The target is a putative acetyltransferase from Gammaproteobacteria.

Target sequence: MYLLTNDEMAFGFIVGVGNTANRNKHCMSLVIGLLQAVTGQGFGKELVNKLEGWAISHGYSRLELTVMQHNERAKRLYESCGFEVEGLKRHSLVVDGEYVNELYMSKLLTA

Starting nanobody, numbered sequentially along the chain: QVQLVESGGSLVQPGGSLRLSCAASGRTDGILAMGWFRQAPGKEREFVAAINFVDGTINYADSAKGRFTLSRDNTKNTVYLQMNSLKPDDTAVYYCAAMALFLRGGRYEILGYWGQGTQVTVSS

Here is the predicted structure of the unmutated complex.
């Protein structure tokens, strides 16, 4: 597991979760969080870009994540960073008593 | 799942000093960062300072550099903001904030938390 820091103007965080098995050690799963009271637009994109650079330099060739299907802001963020939707994970969460779908998203990394 | 409790806010004269503390409780083993924001009357909440728990990096807003010092008690999930050379413009409610990583049902999530705030008033 590798952790990256927020920038000096905003309170946000990105984490890359690596794998140890030979068959999937090239994949890194992303988790991002932003403290919503901070007014910096584009901060999420900067965090993703920093983690991507780190991942390439450490031999990763695939980034992956899931996002709630209705979270259009996060989906657009990841698409702006070059992620593509790979599938729909149906009823994978219960939020406030309701079933919620997730999207599988990934980015293939090339040097 | 993380509770933040601030303390140390007070009335102080210009040029004075205060030390704010913020203690985290609950599920604290996943905390990635803690820090301080402030909100003056009629203004937006603004960043003051934060420490990255992973690499120890400390970041300050320009308004805090040289006057405020953020530190961490390594044996506790407690951070301190030492505020020196206080000015009337430093008058605000100071909020503690934290970011924490959790594993839930095989999925990682990063969540943000706020304290309830502590009032700092700098006035003659």
């Amino acid at each position: 597991m590798y952790l990256l820091t927020n920038d000096e103007m905003a309170f946000g965080f990105i984490v890359g979760v690596g794998n140890t098995a030979n068959r999937n050690k090239h994949c890194m799963s992303l988790v991002i969080g932003l403290l919503q009271a901070v007014t910096g637009q584009g901060f999420g994109k900067e965090l993703v870009n920093k983690l991507e650079g780190w991942a390439i330099s450490h031999g990763y060739s695939r980034l992956e994540l899931t996002v709630m299907q209705h979270n259009e802001r996060a989906k657009r963020l990841y698409e702006s960073c070059g992620f593509e939707v790979e599938g729909l994970k149906r009823h994978s969460l219960v939020v406030d008593g309701e079933y919620v779908n997730e999207l599988y998203m990934s980015k293939l990394l090339t040097a | 799942q993380v509770q933040l409790v601030e303390s140390g806010g007070s009335l102080v004269q210009p040029g004075g000093s205060l030390r704010l503390s913020c203690a985290a409780s609950g599920r604290t083993d996943g905390i990635l960062a803690m820090g301080w924001f402030r909100q003056a009357p009629g203004k937006e909440r603004e960043f003051v300072a934060a420490i990255n728990f992973v690499d120890g990096t400390i970041n300050y807003a320009d308004s805090a550099k040289g006057r405020f010092t953020l530190s961490r008690d390594n044996t506790k999930n407690t951070v301190y903001l030492q505020m020196n050379s206080l000015k009337p413009d430093d008058t605000a409610v100071y909020y503690c904030a934290a970011m924490a990583l959790f594993l839930r049902g095989g999925r990682y999530e990063i969540l943000g938390y706020w304290g309830q705030g502590t009032q700092v008033t700098v006035s003659s």

Every structure and binding effect described here is a computational prediction, not a measurement.

## Design 1: D55L+I110F

The binder's Asp55, in CDR2, has no steady contact, while its Ile110, in CDR3, lies against target strand residues Phe13, Ile14, Val15, Val31, Ile32 and Gly33. How would you characterise the effect of D55L+I110F on binding?

Result: Strongly favourable. Predicted binding improves greatly, and this design becomes the baseline. Leu55 meets target Thr5 and Asp7, while Phe110 keeps the isoleucine's contacts and adds target Leu3. The ring may fill this hydrophobic surface more completely, but neither change can be credited alone.

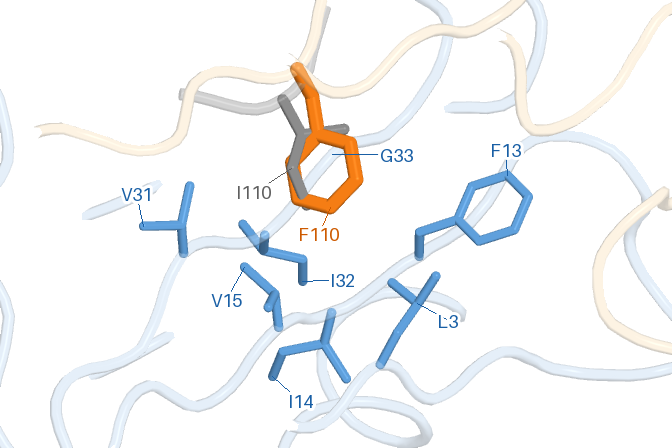
I110F beside target Leu3, Phe13, Val15 and Val31, with the old side chain gray, the new one orange and target residues blue. Throughout, dashed lines are the polar contacts of just the one model drawn; the description keeps to bonds found in a majority of the models.

## Design 2: T57Y

In the binder's CDR2, Thr57 only grazes target Asp7. Is T57Y predicted to strengthen or weaken binding?

Result: Neither; predicted binding stays about the same, and the baseline stands. Tyr57 finds no lasting partner, although binder Asn52 gains contact with target Ala10. The ring probably has little surface to rest against.

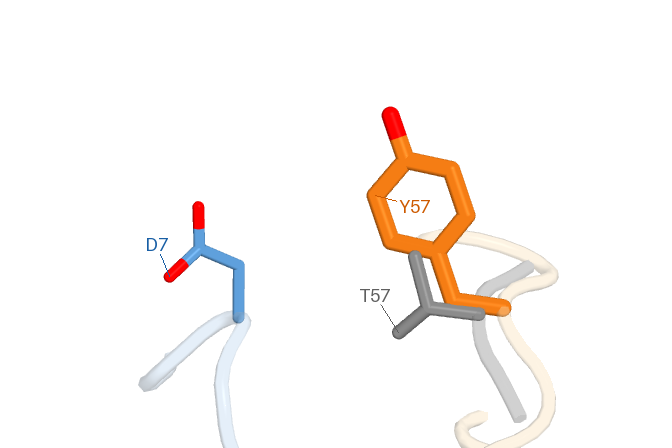
T57Y with target Asp7.

## Design 3: F110D

The binder's Phe110 covers target Leu3 and the strand segments Phe13 to Val15 and Val31 to Gly33. If F110D were built, would it beat the baseline at binding?

Result: Probably not; it is predicted to fall far short and is dropped. The binder can no longer be placed reliably on the target. A likely reason is that aspartate both gives up the ring's coverage and brings a charge to a nonpolar patch.

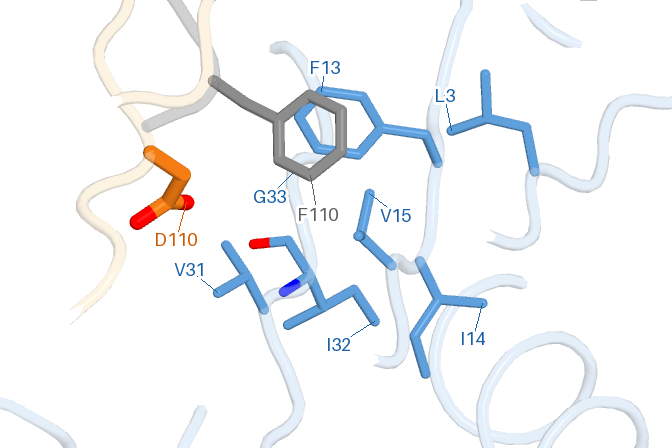
F110D with target Leu3, Phe13, Val15 and Val31.

## Design 4: N59F+Y108T

The binder's Asn59, in CDR2, hydrogen-bonds to the backbone of target Asp7, and its Tyr108, in CDR3, rests on target Met1 and Val17. What effect does N59F+Y108T have on binding?

Result: Unfavourable. Predicted binding suffers, and neither change is kept. Phe59 lies along the target loop from Asp7 to Ala10 but lacks the hydrogen bond, while Thr108 only brushes target Met1, Val15 and Val31. Binder Val54, Leu55 and Phe110 also lose some contact. The missing bond, the smaller side chain at 108, or both could be responsible.

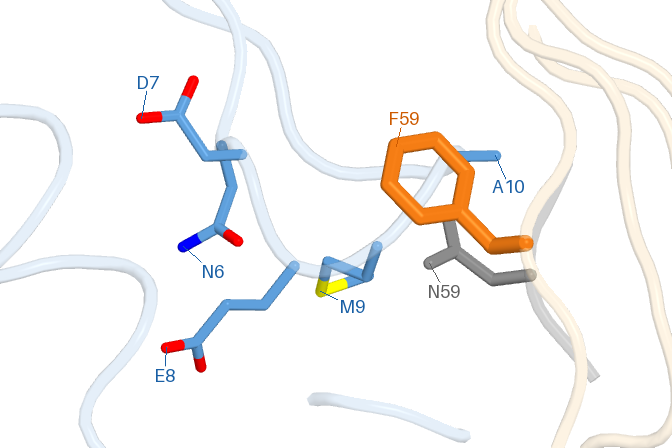
N59F with the target loop from Asn6 to Ala10.

## Design 5: F110A

The ring of binder Phe110 sits among target Leu3, Phe13, Val15 and Val31. Is F110A expected to strengthen or weaken binding?

Result: It is predicted to weaken it severely, so Phe110 stays. No dependable bound arrangement emerges. Because alanine is uncharged and nonpolar, this suggests that losing the large side chain is damaging in itself.

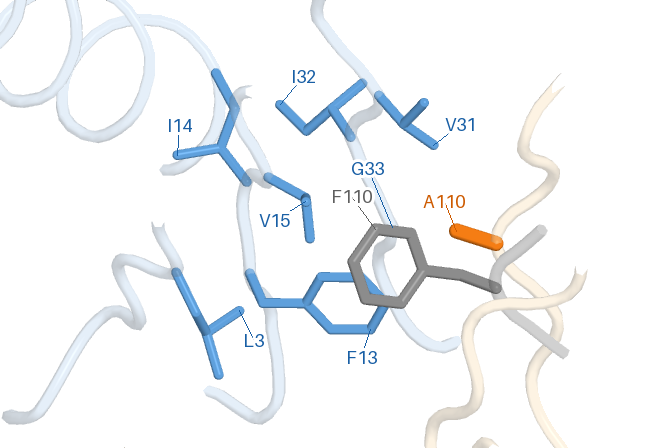
F110A with target Leu3, Phe13, Val15 and Val31.

## Design 6: G35F

The binder's Gly35, in CDR1, makes only glancing contact with target Phe11. Assuming G35F were built, would it bind better than the baseline?

Result: Probably not; its predicted binding is far worse, and glycine is retained. Phe35 reaches target Phe11 and Leu35, but binder Ala33 and Phe37 both lose target Phe11, and Phe37 also loses target Val38. The added ring seems to crowd out neighbours that already fit.

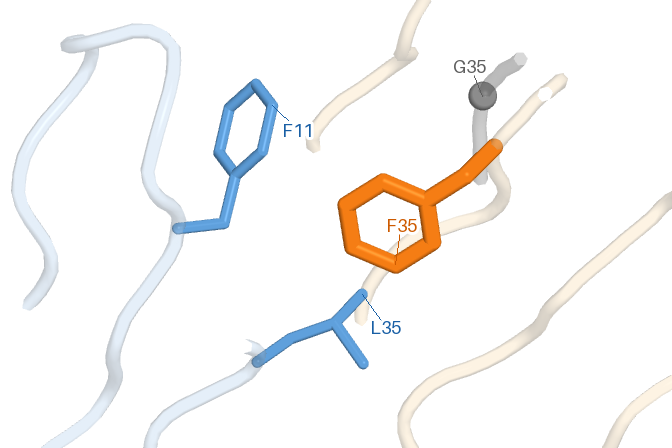
G35F with target Phe11 and Leu35.

## Design 7: Y108H

The binder's Tyr108 leans on target Met1 and Val17. How would you describe the effect of Y108H on binding?

Result: Neutral. Predicted binding is essentially unaltered, and the baseline keeps tyrosine. His108 touches the same residues, and binder Leu101 gains contact with target Met1. A smaller aromatic ring appears able to do the same job.

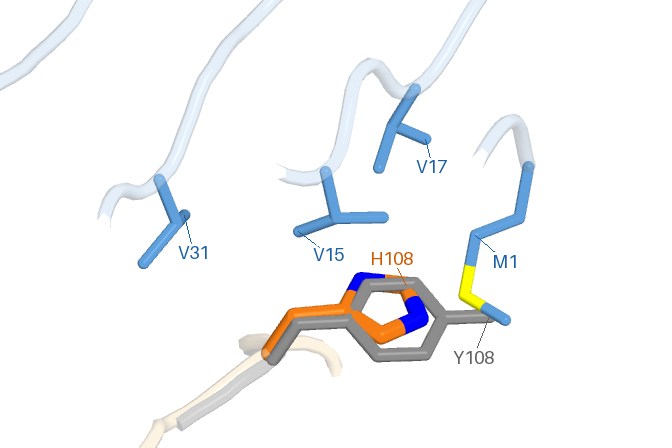
Y108H with target Met1, Val15, Val17 and Val31.

## Design 8: L111E

Leu111, in the binder's CDR3, has no consistent contact with the target. Is L111E predicted to strengthen or weaken binding?

Result: It is predicted to strengthen it, and the change joins the baseline. Glu111 has no steady partner either, and the only new contact is between binder Leu55 and target Asn6. The contacts do not readily explain the gain, though glutamate may suit a water-facing position better than leucine.

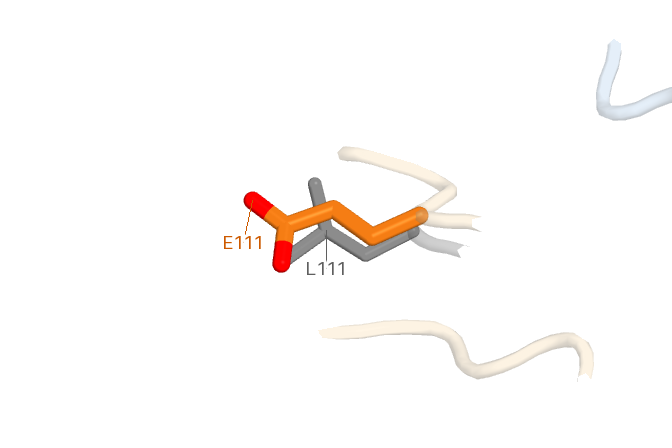
L111E, with no target residue near enough to be drawn.

## Design 9: A33S

The binder's Ala33, in CDR1, nestles against target Phe11 and Phe13. Would A33S, once built, beat the baseline at binding?

Result: Most likely, yes. Predicted binding improves, making this the new baseline. Ser33 keeps both aromatic neighbours and adds a hydrogen bond to the backbone of target Ala10. Its hydroxyl is probably small enough to reach a polar partner without upsetting the packing.

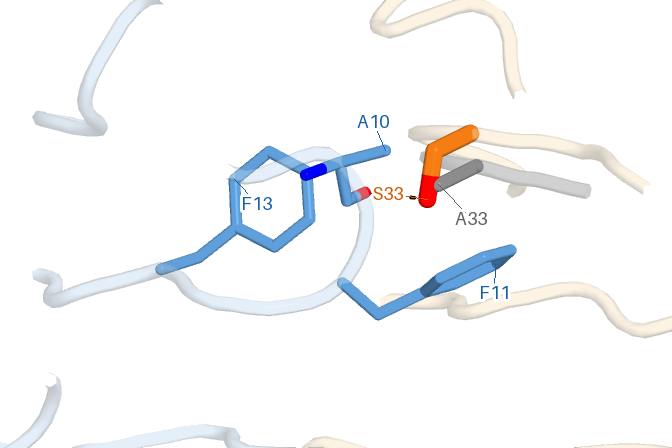
A33S with target Ala10, Phe11 and Phe13.

## Design 10: L32F+S33N

In the binder's CDR1, Leu32 touches target Leu3 and Phe13, while Ser33 bonds to the backbone of target Ala10 beside Phe11 and Phe13. How does L32F+S33N affect binding?

Result: Very unfavourably. Predicted binding suffers badly, no convincing complex emerges, and both changes are discarded. Two larger side chains may overfill the space around target Phe13, but their effects cannot be separated.

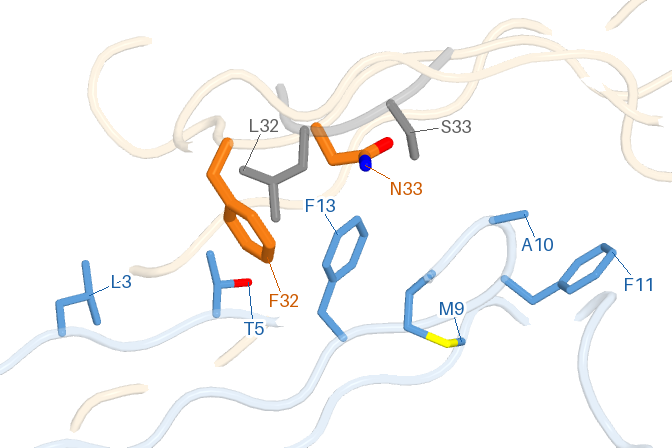
L32F+S33N with target Leu3, Ala10, Phe11 and Phe13.

## Design 11: M99E

The binder's Met99, in CDR3, lies among target Phe11, Phe13, Gly33, Leu34 and Leu35. Should M99E strengthen or weaken binding?

Result: It is predicted to weaken it greatly, and methionine stays. Of those partners, Glu99 retains only Phe13, and binder Phe110 loses target Leu3, among other shifts. Glutamate is similar in length to methionine, so the likely cost is stripping water from a charge in nonpolar surroundings.

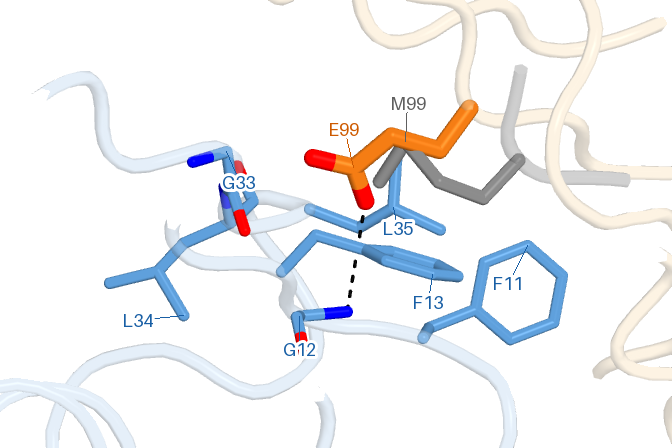
M99E with target Phe11, Phe13, Leu34 and Leu35.

## Design 12: A98N

Ala98, in the binder's CDR3, just skims target Phe11. If A98N were made, would it outdo the baseline at binding?

Result: Probably not; the two are predicted to be about even, so the baseline holds. Asn98 only grazes target Phe11 and Leu35. Binder Phe47 gains contact with target Phe11 as binder Ser33 loses it. Position 98 seems to contribute little directly with either side chain.

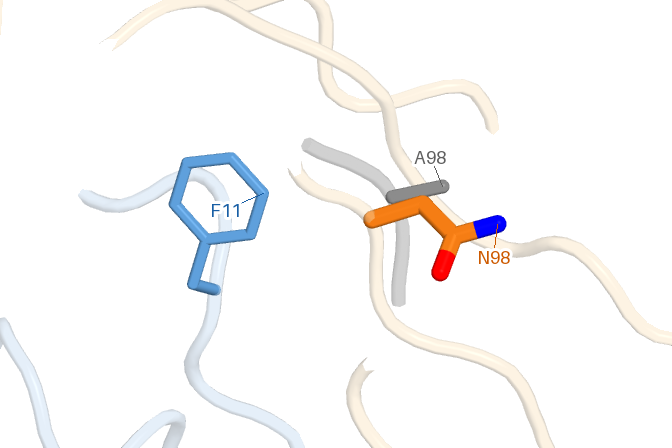
A98N with target Phe11.

## Design 13: S33R

The binder's Ser33 touches target Phe11 and Phe13 and hydrogen-bonds to the backbone of target Ala10. How would you characterise the effect of S33R?

Result: Strongly unfavourable. Predicted binding drops sharply, with no trustworthy placement of the binder, and serine is kept. Long, charged arginine probably cannot fit a site that accommodates alanine and serine.

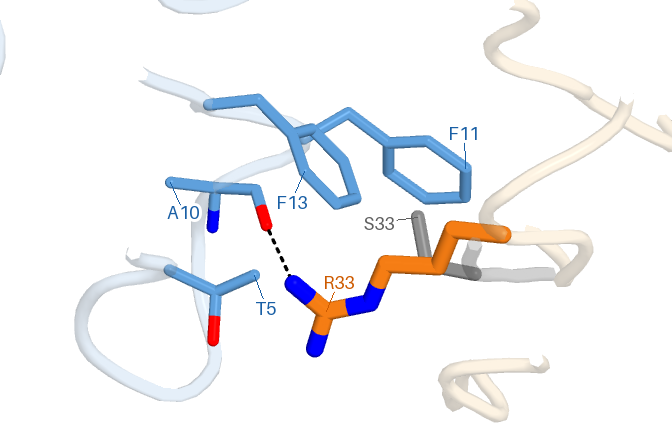
S33R with target Thr5, Ala10, Phe11 and Phe13.

## Design 14: Y108L+F110Q

The binder's Tyr108 contacts target Met1 and Val17, and its Phe110 spans the target strands around Phe13, Val15 and Val31. Is Y108L+F110Q predicted to strengthen or weaken binding?

Result: It is predicted to weaken it greatly, and neither change is carried forward. The complex is too uncertain for contacts to be read. Polar glutamine at 110 is a plausible cause, given the other replacements there, but losing the ring at 108 may contribute.

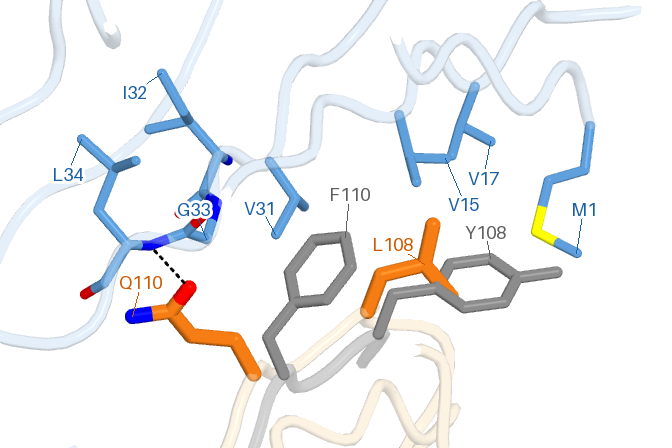
Y108L+F110Q with target Met1, Val15, Val17 and Val31.

## Design 15: T57R

In the current baseline, binder Thr57 rests against target Asp7. Assuming T57R were built, would it beat the baseline at binding?

Result: Probably not; predicted binding is about level, and threonine remains. Arg57 forms a salt bridge with target Asp7, and binder Ser33 and Asn52 gain packing against target Ala10. The charge pair may only repay the cost of shedding water and restraining a flexible side chain.

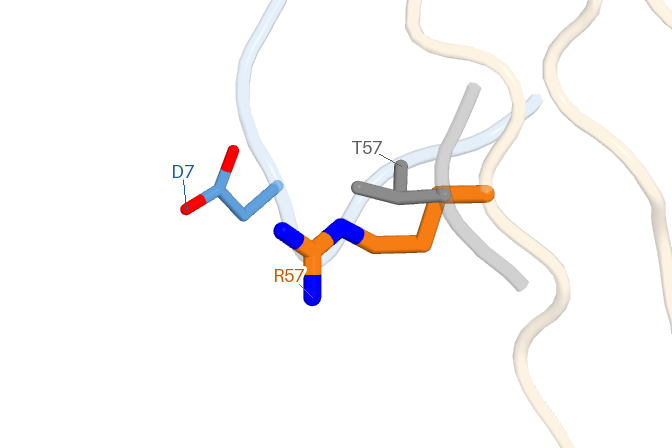
T57R with target Asp7.

## Design 16: F110N

The binder's Phe110 faces the patch formed by target Leu3, Phe13, Val15, Val31 and their neighbours. What is the effect of F110N on binding?

Result: Highly unfavourable. Predicted binding suffers greatly, no reliable bound structure emerges, and the baseline is unchanged. Asparagine lacks aspartate's charge yet also fares poorly, which points to a need for nonpolar bulk.

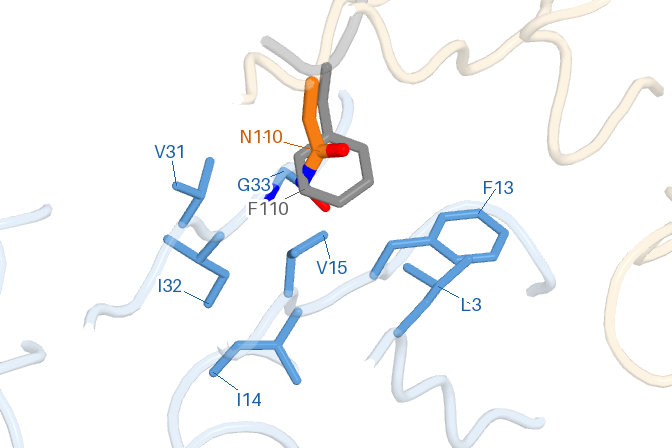
F110N with target Leu3, Phe13, Val15 and Val31.

## Design 17: L32G

The binder's Leu32 presses against target Leu3 and Phe13. Would you expect L32G to strengthen or weaken binding?

Result: It is predicted to weaken it severely, so leucine stays. The binder's position on the target becomes uncertain. Glycine removes the hydrophobic side chain and may also loosen CDR1, and either could account for the loss.

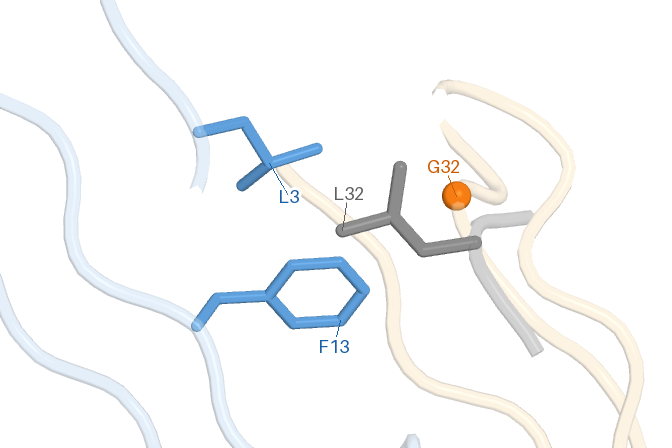
L32G with target Leu3 and Phe13.

## Design 18: M99Y+F110V

The binder's Met99 touches target Phe11, Phe13 and Gly33 to Leu35, while its Phe110 covers target Leu3, Phe13 to Val15 and Val31 to Gly33. If built, would M99Y+F110V bind better than the baseline?

Result: Probably not; it is predicted to fall far short and is set aside. Tyr99 hydrogen-bonds to the backbone of target Met9 and Gly12 but loses Phe11, and Val110 no longer reaches target Leu3, Ile14 or Ile32. The binder shifts, its Arg107 gaining a hydrogen bond to target Thr66 and its Ser33 losing the one to target Ala10. The new bonds apparently cannot offset the disturbed packing, though neither change can be blamed alone.

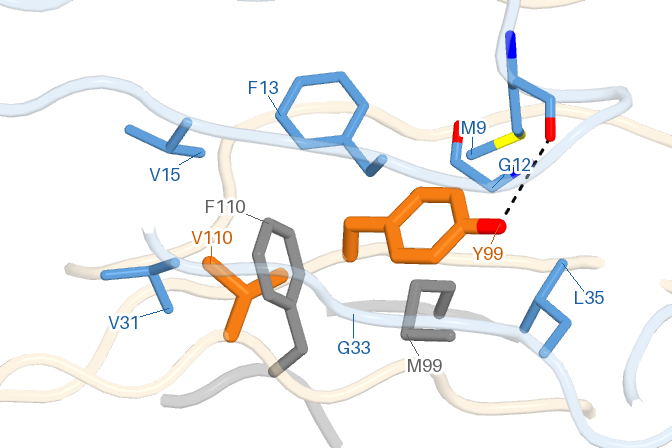
M99Y+F110V with target Met9, Gly12, Phe13, Val15, Val31 and Leu35.

## The best design and what this target wants

The best overall is design 9, which carries A33S+D55L+I110F+L111E. It is predicted to bind far better than the starting nanobody, and its interface is modelled with confidence.

Final sequence: QVQLVESGGSLVQPGGSLRLSCAASGRTDGILSMGWFRQAPGKEREFVAAINFVLGTINYADSAKGRFTLSRDNTKNTVYLQMNSLKPDDTAVYYCAAMALFLRGGRYEFEGYWGQGTQVTVSS

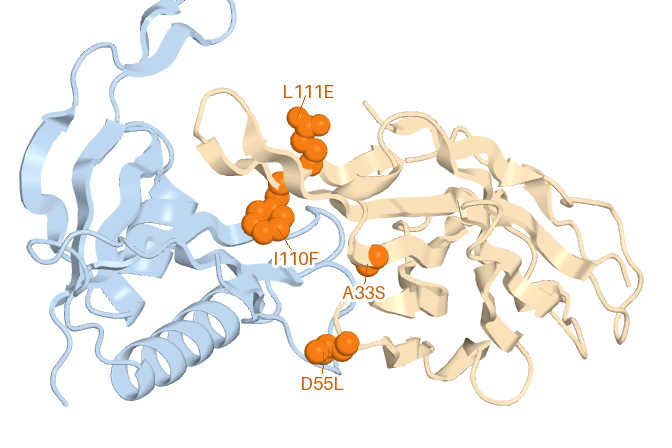
The final complex, with the target pale blue, the binder pale orange and the side chains that differ from the start as orange spheres.

The predictions favour hydrophobic coverage of the target's strands and the adjoining Phe11 and Leu35. On the binder, that means a large nonpolar side chain at 110, with phenylalanine in the best design, a flexible nonpolar one such as methionine at 99, and leucine at 32. Tyrosine and histidine serve about equally at 108. The binder's framework residues Phe37 and Trp114 extend the coverage over target Leu35 and Ala37, although no design tests them.

Polar groups are favoured selectively: a small serine at binder position 33, where it reaches the backbone of target Ala10, and glutamate at 111, which has no steady target contact. Binder Leu55 and Asn59 line the target loop around Asp7, but neither is tested alone. The changes tried at 57 and 98 make little predicted difference, even when one adds a salt bridge.

The predictions argue against small or polar side chains at binder position 110, a negative charge at 99, glycine at 32, and bulk at 33 or 35. They favour keeping the existing hydrophobic fit over adding contacts that disturb it.